The target is acylphosphatase: MSNQRIRIFVTGRVQGVFFRQTLKTRAIQNDVFGWVKNLKDGRVEAVLEGDEENVSRLIEWAHGGPANAIVEDVEIRNEKYTGEFSKFDVLY

The starting antibody Fv, numbered sequentially along its heavy (H:) and light (L:) chains, with target residues left unprefixed: VH: EVQLVQSGAEVKKPGSSVKVSCKASGGIFSSSVFSWVRQAPGQGLEWMGGIQLINDFTNYAQKFQGRVTITADESTSTAYMELSSLRSEDTAVYYCARKINSYYDPESSAWSWGQGTLVTVSS VL: NFMLTQPHSVSESPGKTVTISCTRSSGDIRSSHVYWYQQRPGSAPTTVIYRNDERASGVPDRFSGSIDSSSNSASLTISGLKTEDEADYYCQSTDTTTLVGVFGGGTKLTVL

Here is the predicted structure of the unmutated complex.
Amino acid sequence: MSNQRIRIFVTGRVQGVFFRQTLKTRAIQNDVFGWVKNLKDGRVEAVLEGDEENVSRLIEWAHGGPANAIVEDVEIRNEKYTGEFSKFDVLY
Amino acid sequence: EVQLVQSGAEVKKPGSSVKVSCKASGGIFSSSVFSWVRQAPGQGLEWMGGIQLINDFTNYAQKFQGRVTITADESTSTAYMELSSLRSEDTAVYYCARKINSYYDPESSAWSWGQGTLVTVSS
Amino acid sequence: NFMLTQPHSVSESPGKTVTISCTRSSGDIRSSHVYWYQQRPGSAPTTVIYRNDERASGVPDRFSGSIDSSSNSASLTISGLKTEDEADYYCQSTDTTTLVGVFGGGTKLTVL
Repeated sequence: MSNQRIRIFVTGRVQGVFFRQTLKTRAIQNDVFGWVKNLKDGRVEAVLEGDEENVSRLIEWAHGGPANAIVEDVEIRNEKYTGEFSKFDVLY
Repeated sequence: EVQLVQSGAEVKKPGSSVKVSCKASGGIFSSSVFSWVRQAPGQGLEWMGGIQLINDFTNYAQKFQGRVTITADESTSTAYMELSSLRSEDTAVYYCARKINSYYDPESSAWSWGQGTLVTVSS
Repeated sequence: NFMLTQPHSVSESPGKTVTISCTRSSGDIRSSHVYWYQQRPGSAPTTVIYRNDERASGVPDRFSGSIDSSSNSASLTISGLKTEDEADYYCQSTDTTTLVGVFGGGTKLTVL
């Protein structure tokens, strides 16, 4: 079991399409913790923390997004695992 | 290693159509994003349109809307661009480019380019 | 849609550093990723920078990309210039409201 912390930035038509809510639902289903929020510049930012395999499944989903999204790209940044999160939040 | 091989050069008359193919190897074809880009002699790169296969979404530059059709065939791993009602100003090298967004191989998100296809529209 | 403005040409001596700018006319430069392509005469373009600042495979670390939100621009910086770096360079981004691709006009780099 290897724990990871990954920050992602999602570009495309990704706000106003239930991206954040769907990511939260999938994070809970995969025991991934952290948060997701909309950025003022039109991107979505998330921090995903948990088991490496579970985090990777969530990131792969993010490349397609929910049905109404059109994802252009997902930028991935590795961060040091902290274990600080006990839930997955949508931030506003 | 992603490789893109385009169909050969074509000479066309005004008013006709051309269909350029772009055969892809490597990576997961159904996760591809293809773009078609042209370059007239001595000019810069011009985006024509693209297709995102995971969403079956196509989009075209306004300049080409109504004349360009972009498609893909998963069974042959090939993307196509068809340009109709050709004019002399459509003489250009036509490029396909492909990326695959993936956590497992982030470098596949860099665009790979085909070798280009010269289309000459002679009066 | 927005425009991406690049200088038409830049030149610098071998061993020096050059920066090629790419300024976005409207909307936020951060809303979509900026790509940089190198095109040598007679050849297809090749990707040198993707996702604003990531080097493509095989690209030397003397190539770097950056974003400056205050000037609404991207930059390609090439340090330790070599004669082999002489090429045309294009930036590219996407308008995320229309999903249309946008290229800069291109910059001819001459290494003197």

All structures and outcomes here are computed predictions, unverified by measurement.

Q: Is swapping L to M at position L:99 predicted to be favourable or unfavourable for binding?

A: Strongly favourable. In CDR-L3, leucine touches only target I70, whereas methionine also reaches G12, R13 and E72. Its longer, flexible side chain probably fits these strands better. H:S109 also gains a hydrogen bond to D73. This mutant becomes the best design so far.

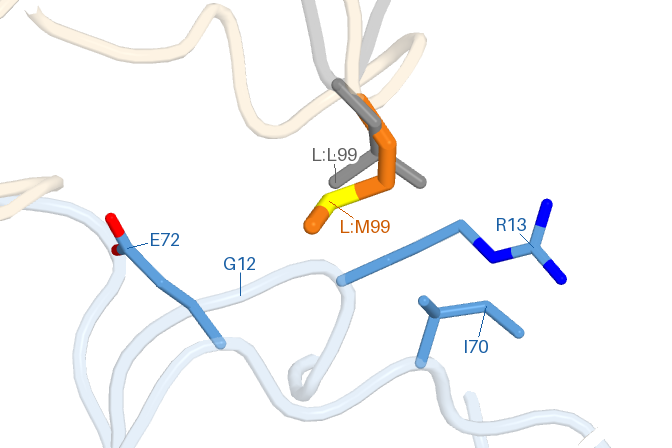
L to M at position L:99, with the old side chain gray, the new one orange, and target G12, R13, I70 and E72 blue. Here and below, any dashes link polar atoms that lie close in one sampled model; the text follows the consensus of the predictions, so the two can differ.

Q: Is the mutant with R to N at position L:51 predicted to bind worse than the best design so far?

A: Yes, it is worse. The CDR-L2 arginine forms a salt bridge with target D73 and a hydrogen bond to the V74 backbone. Asparagine only grazes D73, and contacts shift around H:Y103 and H:Y104. Losing the polar hold on this strand may be the cost, and arginine stays.

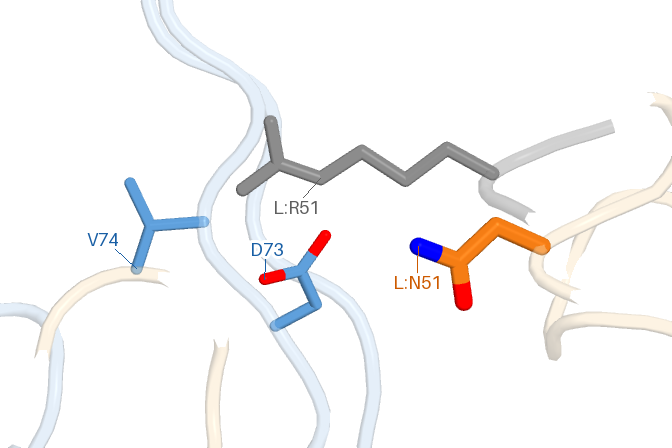
R to N at position L:51, with target D73 and V74.

Q: How does R to K at position L:30 rate for predicted binding?

A: Neutral, most likely. In CDR-L1, lysine still rests against target D41 but loses arginine's salt bridge to it and the backbone hydrogen bond to R43, whose like charge lies nearby. Those bonds seem dispensable here. The swap is not kept.

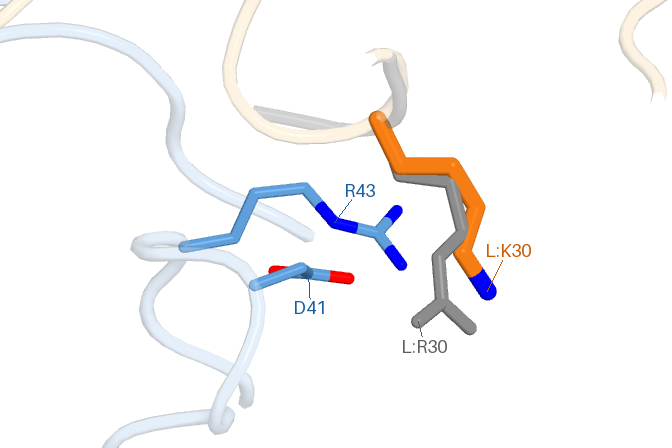
R to K at position L:30, with target D41 and R43.

Q: Does R to S at position L:51 improve predicted recognition of the target?

A: No; recognition is about the same. Serine gives up the salt bridge and the V74 bond but, unlike asparagine, hydrogen-bonds to target D73. That may suffice, though new bonds from H:S102 and H:Y103 to E60 could also compensate. Arginine stays.

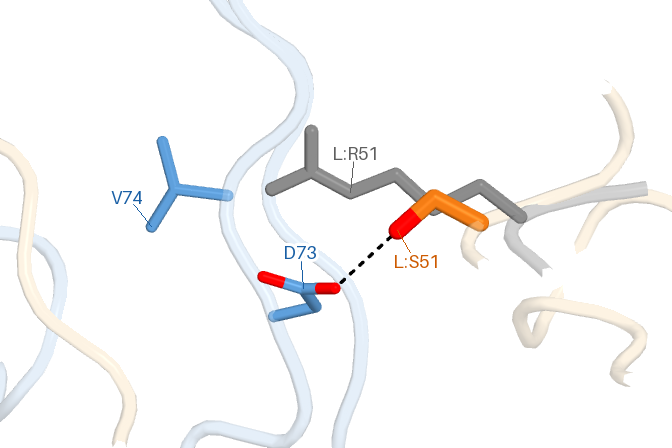
R to S at position L:51, with target D73 and V74.

Q: Does F to M at position H:57 reduce predicted binding?

A: Yes, sharply. Both CDR-H2 side chains touch target I70, but with methionine, H:N55 loses contact with I70 and H:S109 loses its bond to D73. The rigid ring may support the surrounding interface better than a flexible chain does. Phenylalanine is retained.

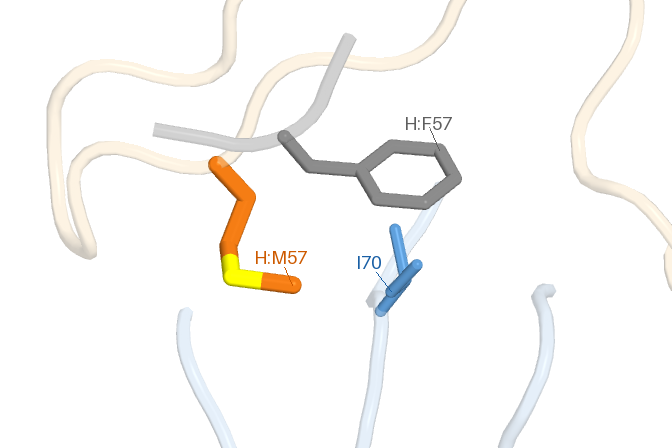
F to M at position H:57, with target I70.

Q: Does T to S at position L:96 leave predicted binding intact?

A: Yes, essentially untouched. Serine keeps this CDR-L3 contact with target G12 and adds a backbone-to-backbone hydrogen bond with R13, while H:N101 loses contact with H63. Threonine's methyl group appears unimportant, but the swap is not adopted.

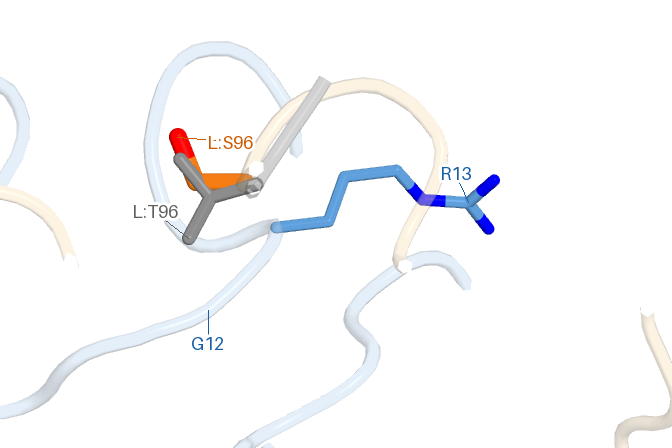
T to S at position L:96, with target G12 and R13.

Q: Is V to I at position H:33 expected to be favourable or unfavourable for binding?

A: Favourable. The CDR-H1 valine makes no lasting target contact, and isoleucine just brushes V71 and E72. The extra bulk may act by settling neighbouring loops: H:N55 and H:N101 gain hydrogen bonds to the backbones of A69 and V71 respectively, and H:S102 bonds to E60, although H:Y104 loses its bond to S56. This mutant is now the best design so far.

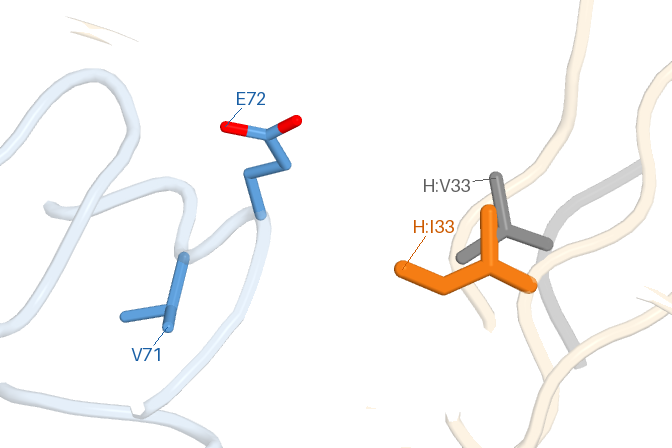
V to I at position H:33, with target V71 and E72.

Q: Is the mutant with K to N at position H:99 predicted to bind worse than the best design so far?

A: Yes, far worse. The CDR-H3 lysine hydrogen-bonds to the backbone of target E72 and forms a salt bridge with D73. Asparagine holds neither, probably lacking the reach and charge for this acidic stretch. Lysine stays.

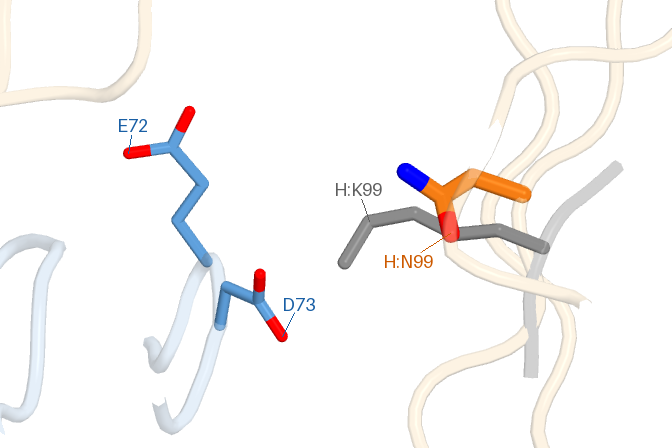
K to N at position H:99, with target E72 and D73.

Q: How does S to R at position H:102 rate for predicted binding?

A: Neutral, most likely. A CDR-H3 hydrogen bond to E60, on the target helix, becomes a salt bridge, and H:Y103 gains contact with H63. The cost of desolvating and ordering arginine may cancel the gain. Serine remains.

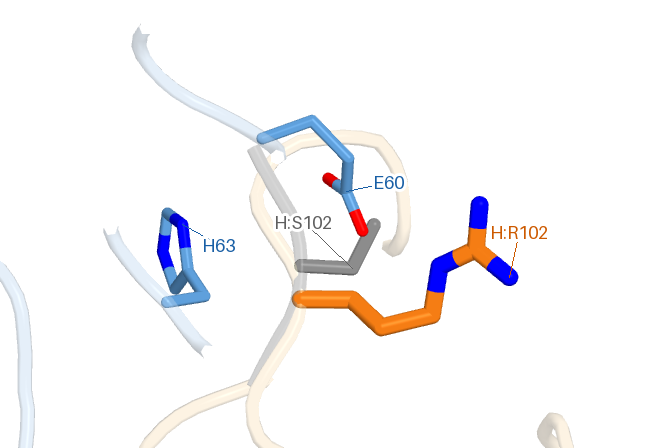
S to R at position H:102, with target E60 and H63.

Q: Does Y to L at position H:103 improve modelled recognition of the target?

A: No; recognition is essentially unaffected. Leucine loses tyrosine's contact with target I76 but still lies against S56 and I59 and keeps the backbone hydrogen bond to E60. A smaller hydrophobic group seems sufficient on this helix. The swap is not kept.

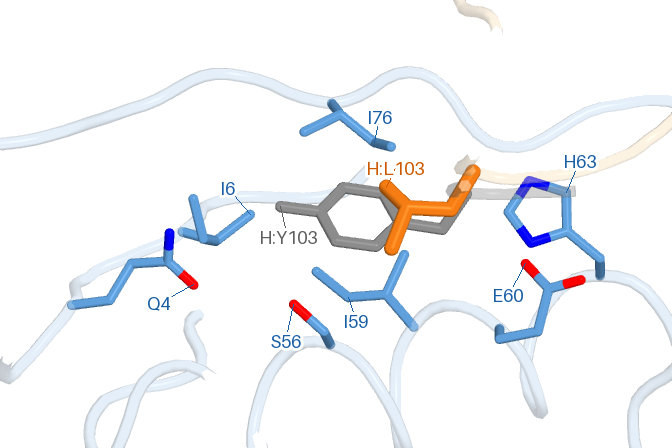
Y to L at position H:103, with target residues including S56, I59, E60 and I76.

Q: Does Y to F at position H:103 reduce predicted binding?

A: No, binding holds. Phenylalanine preserves the packing against target S56, I59 and I76 and the backbone bond to E60, suggesting that the hydroxyl adds little. Tyrosine stays.

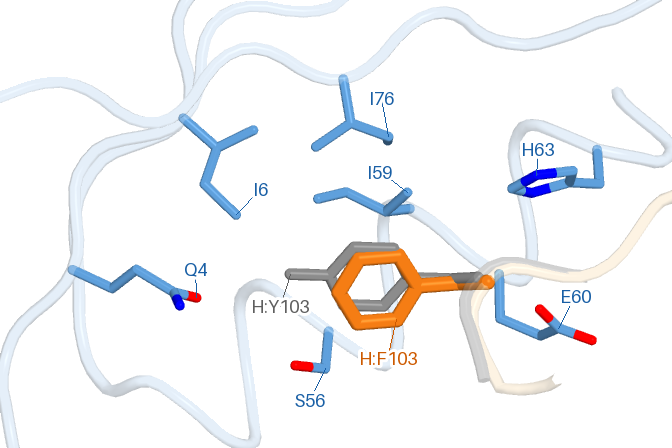
Y to F at position H:103, with target residues including S56, I59, E60 and I76.

Q: Does D to P at position L:28 leave predicted binding intact?

A: No, it impairs binding. Both residues touch target D41, but with proline the salt bridge from L:R30 to D41 disappears. Lysine at L:30 loses that bridge without penalty, so proline's constraint on the CDR-L1 backbone may be the greater problem. Aspartate is retained.

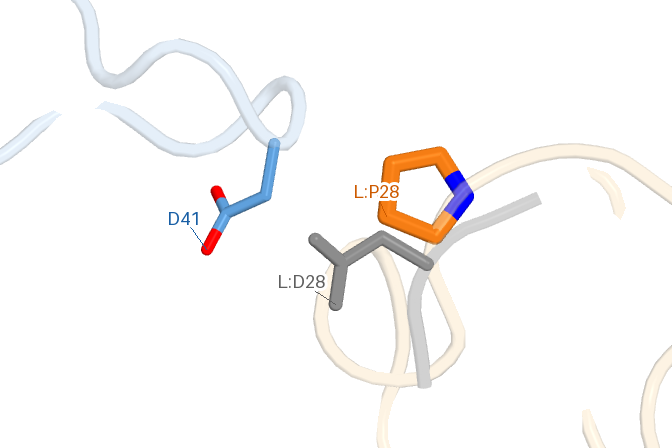
D to P at position L:28, with target D41.

Q: Is Q to Y at position H:52 predicted to be favourable or unfavourable for binding?

A: Favourable. The CDR-H2 glutamine only skims target I70 and V71, while tyrosine settles against I70. Its broad ring probably covers this hydrophobic side chain better than an amide can. The swap joins the best design so far.

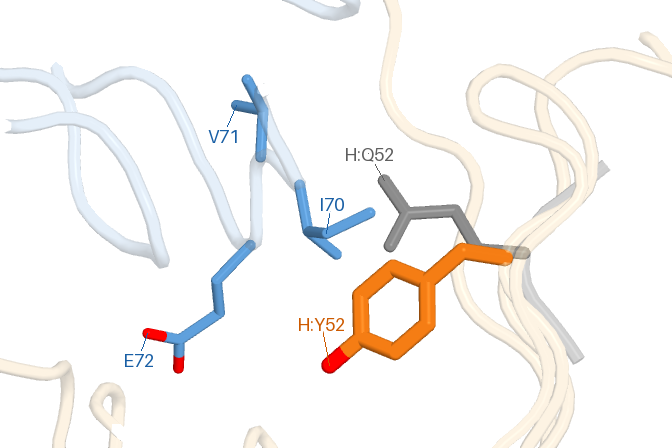
Q to Y at position H:52, with target I70, V71 and E72.

Q: Is the mutant with Y to F at position H:104 expected to bind worse than the best design so far?

A: No, it is equivalent. This CDR-H3 ring still leans on target E60 and now touches S56 too, so the hydroxyl looks optional. Tyrosine remains.

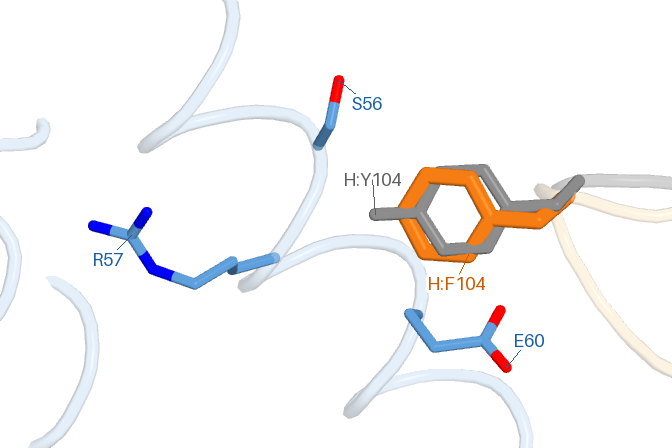
Y to F at position H:104, with target S56, R57 and E60.

Q: How does Y to H at position H:104 rate for predicted binding?

A: Neutral, most likely. Tyrosine rests on target E60, whereas the smaller histidine hardly reaches S56 or E60, and L:R51 loses its packing against D73. Close contact at H:104 apparently matters little. The swap is not adopted.

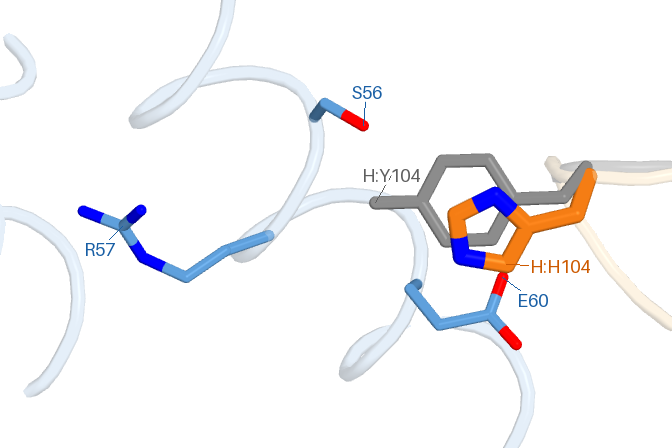
Y to H at position H:104, with target S56, R57 and E60.

Q: Does N to F at position H:101 improve predicted recognition of the target?

A: No, recognition worsens. Phenylalanine still touches target H63 but cannot make asparagine's hydrogen bond to the V71 backbone. H:K99 loses its D73 salt bridge, and H:S102 and H:Y103 lose their bonds to E60. The ring probably displaces CDR-H3, outweighing new bonds from H:Y103 to Q4 and L:T94 to E72. Asparagine stays.

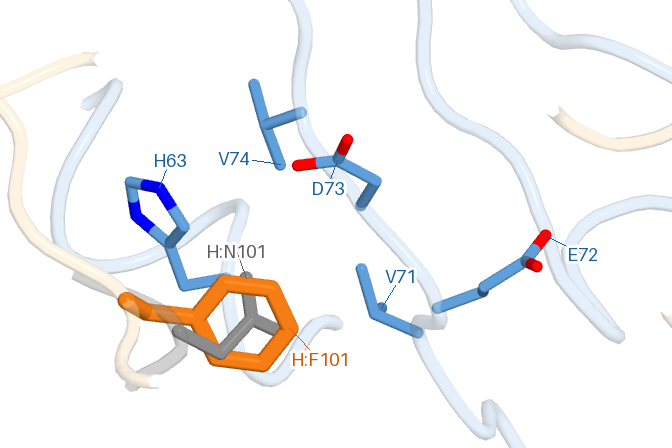
N to F at position H:101, with target H63, V71, E72, D73 and V74.

The best design overall, predicted to bind far better than the start, combines L to M at position L:99, V to I at position H:33 and Q to Y at position H:52: VH: EVQLVQSGAEVKKPGSSVKVSCKASGGIFSSSIFSWVRQAPGQGLEWMGGIYLINDFTNYAQKFQGRVTITADESTSTAYMELSSLRSEDTAVYYCARKINSYYDPESSAWSWGQGTLVTVSS VL: NFMLTQPHSVSESPGKTVTISCTRSSGDIRSSHVYWYQQRPGSAPTTVIYRNDERASGVPDRFSGSIDSSSNSASLTISGLKTEDEADYYCQSTDTTTMVGVFGGGTKLTVL

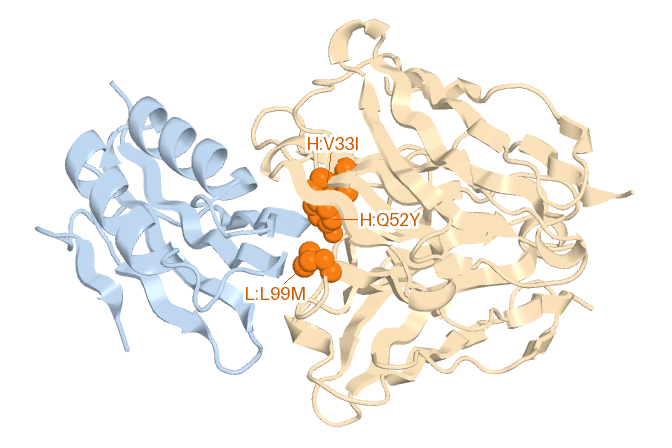
The final complex, with the target pale blue, the binder pale orange and side chains that differ from the start as orange spheres.

The predictions favour a binder that grips the target strand from I70 to V74. Around I70, they prefer aromatic rings at H:52 and H:57 and methionine at L:99, with isoleucine at H:33 beside E72. The strand's backbone and acidic D73 suit polar partners: lysine at H:99, asparagine at H:101, and a residue at L:51 that bonds to D73, as arginine or serine does.

The helix-facing positions are more tolerant, accepting serine or arginine at H:102, an aromatic ring or leucine at H:103, and different rings at H:104. Conservative swaps at L:30 and L:96 also make little difference. The predictions argue against trading the H:57 ring for a flexible chain, shortening H:99 or L:51 to asparagine, putting a bulky nonpolar group at H:101, or placing proline at L:28.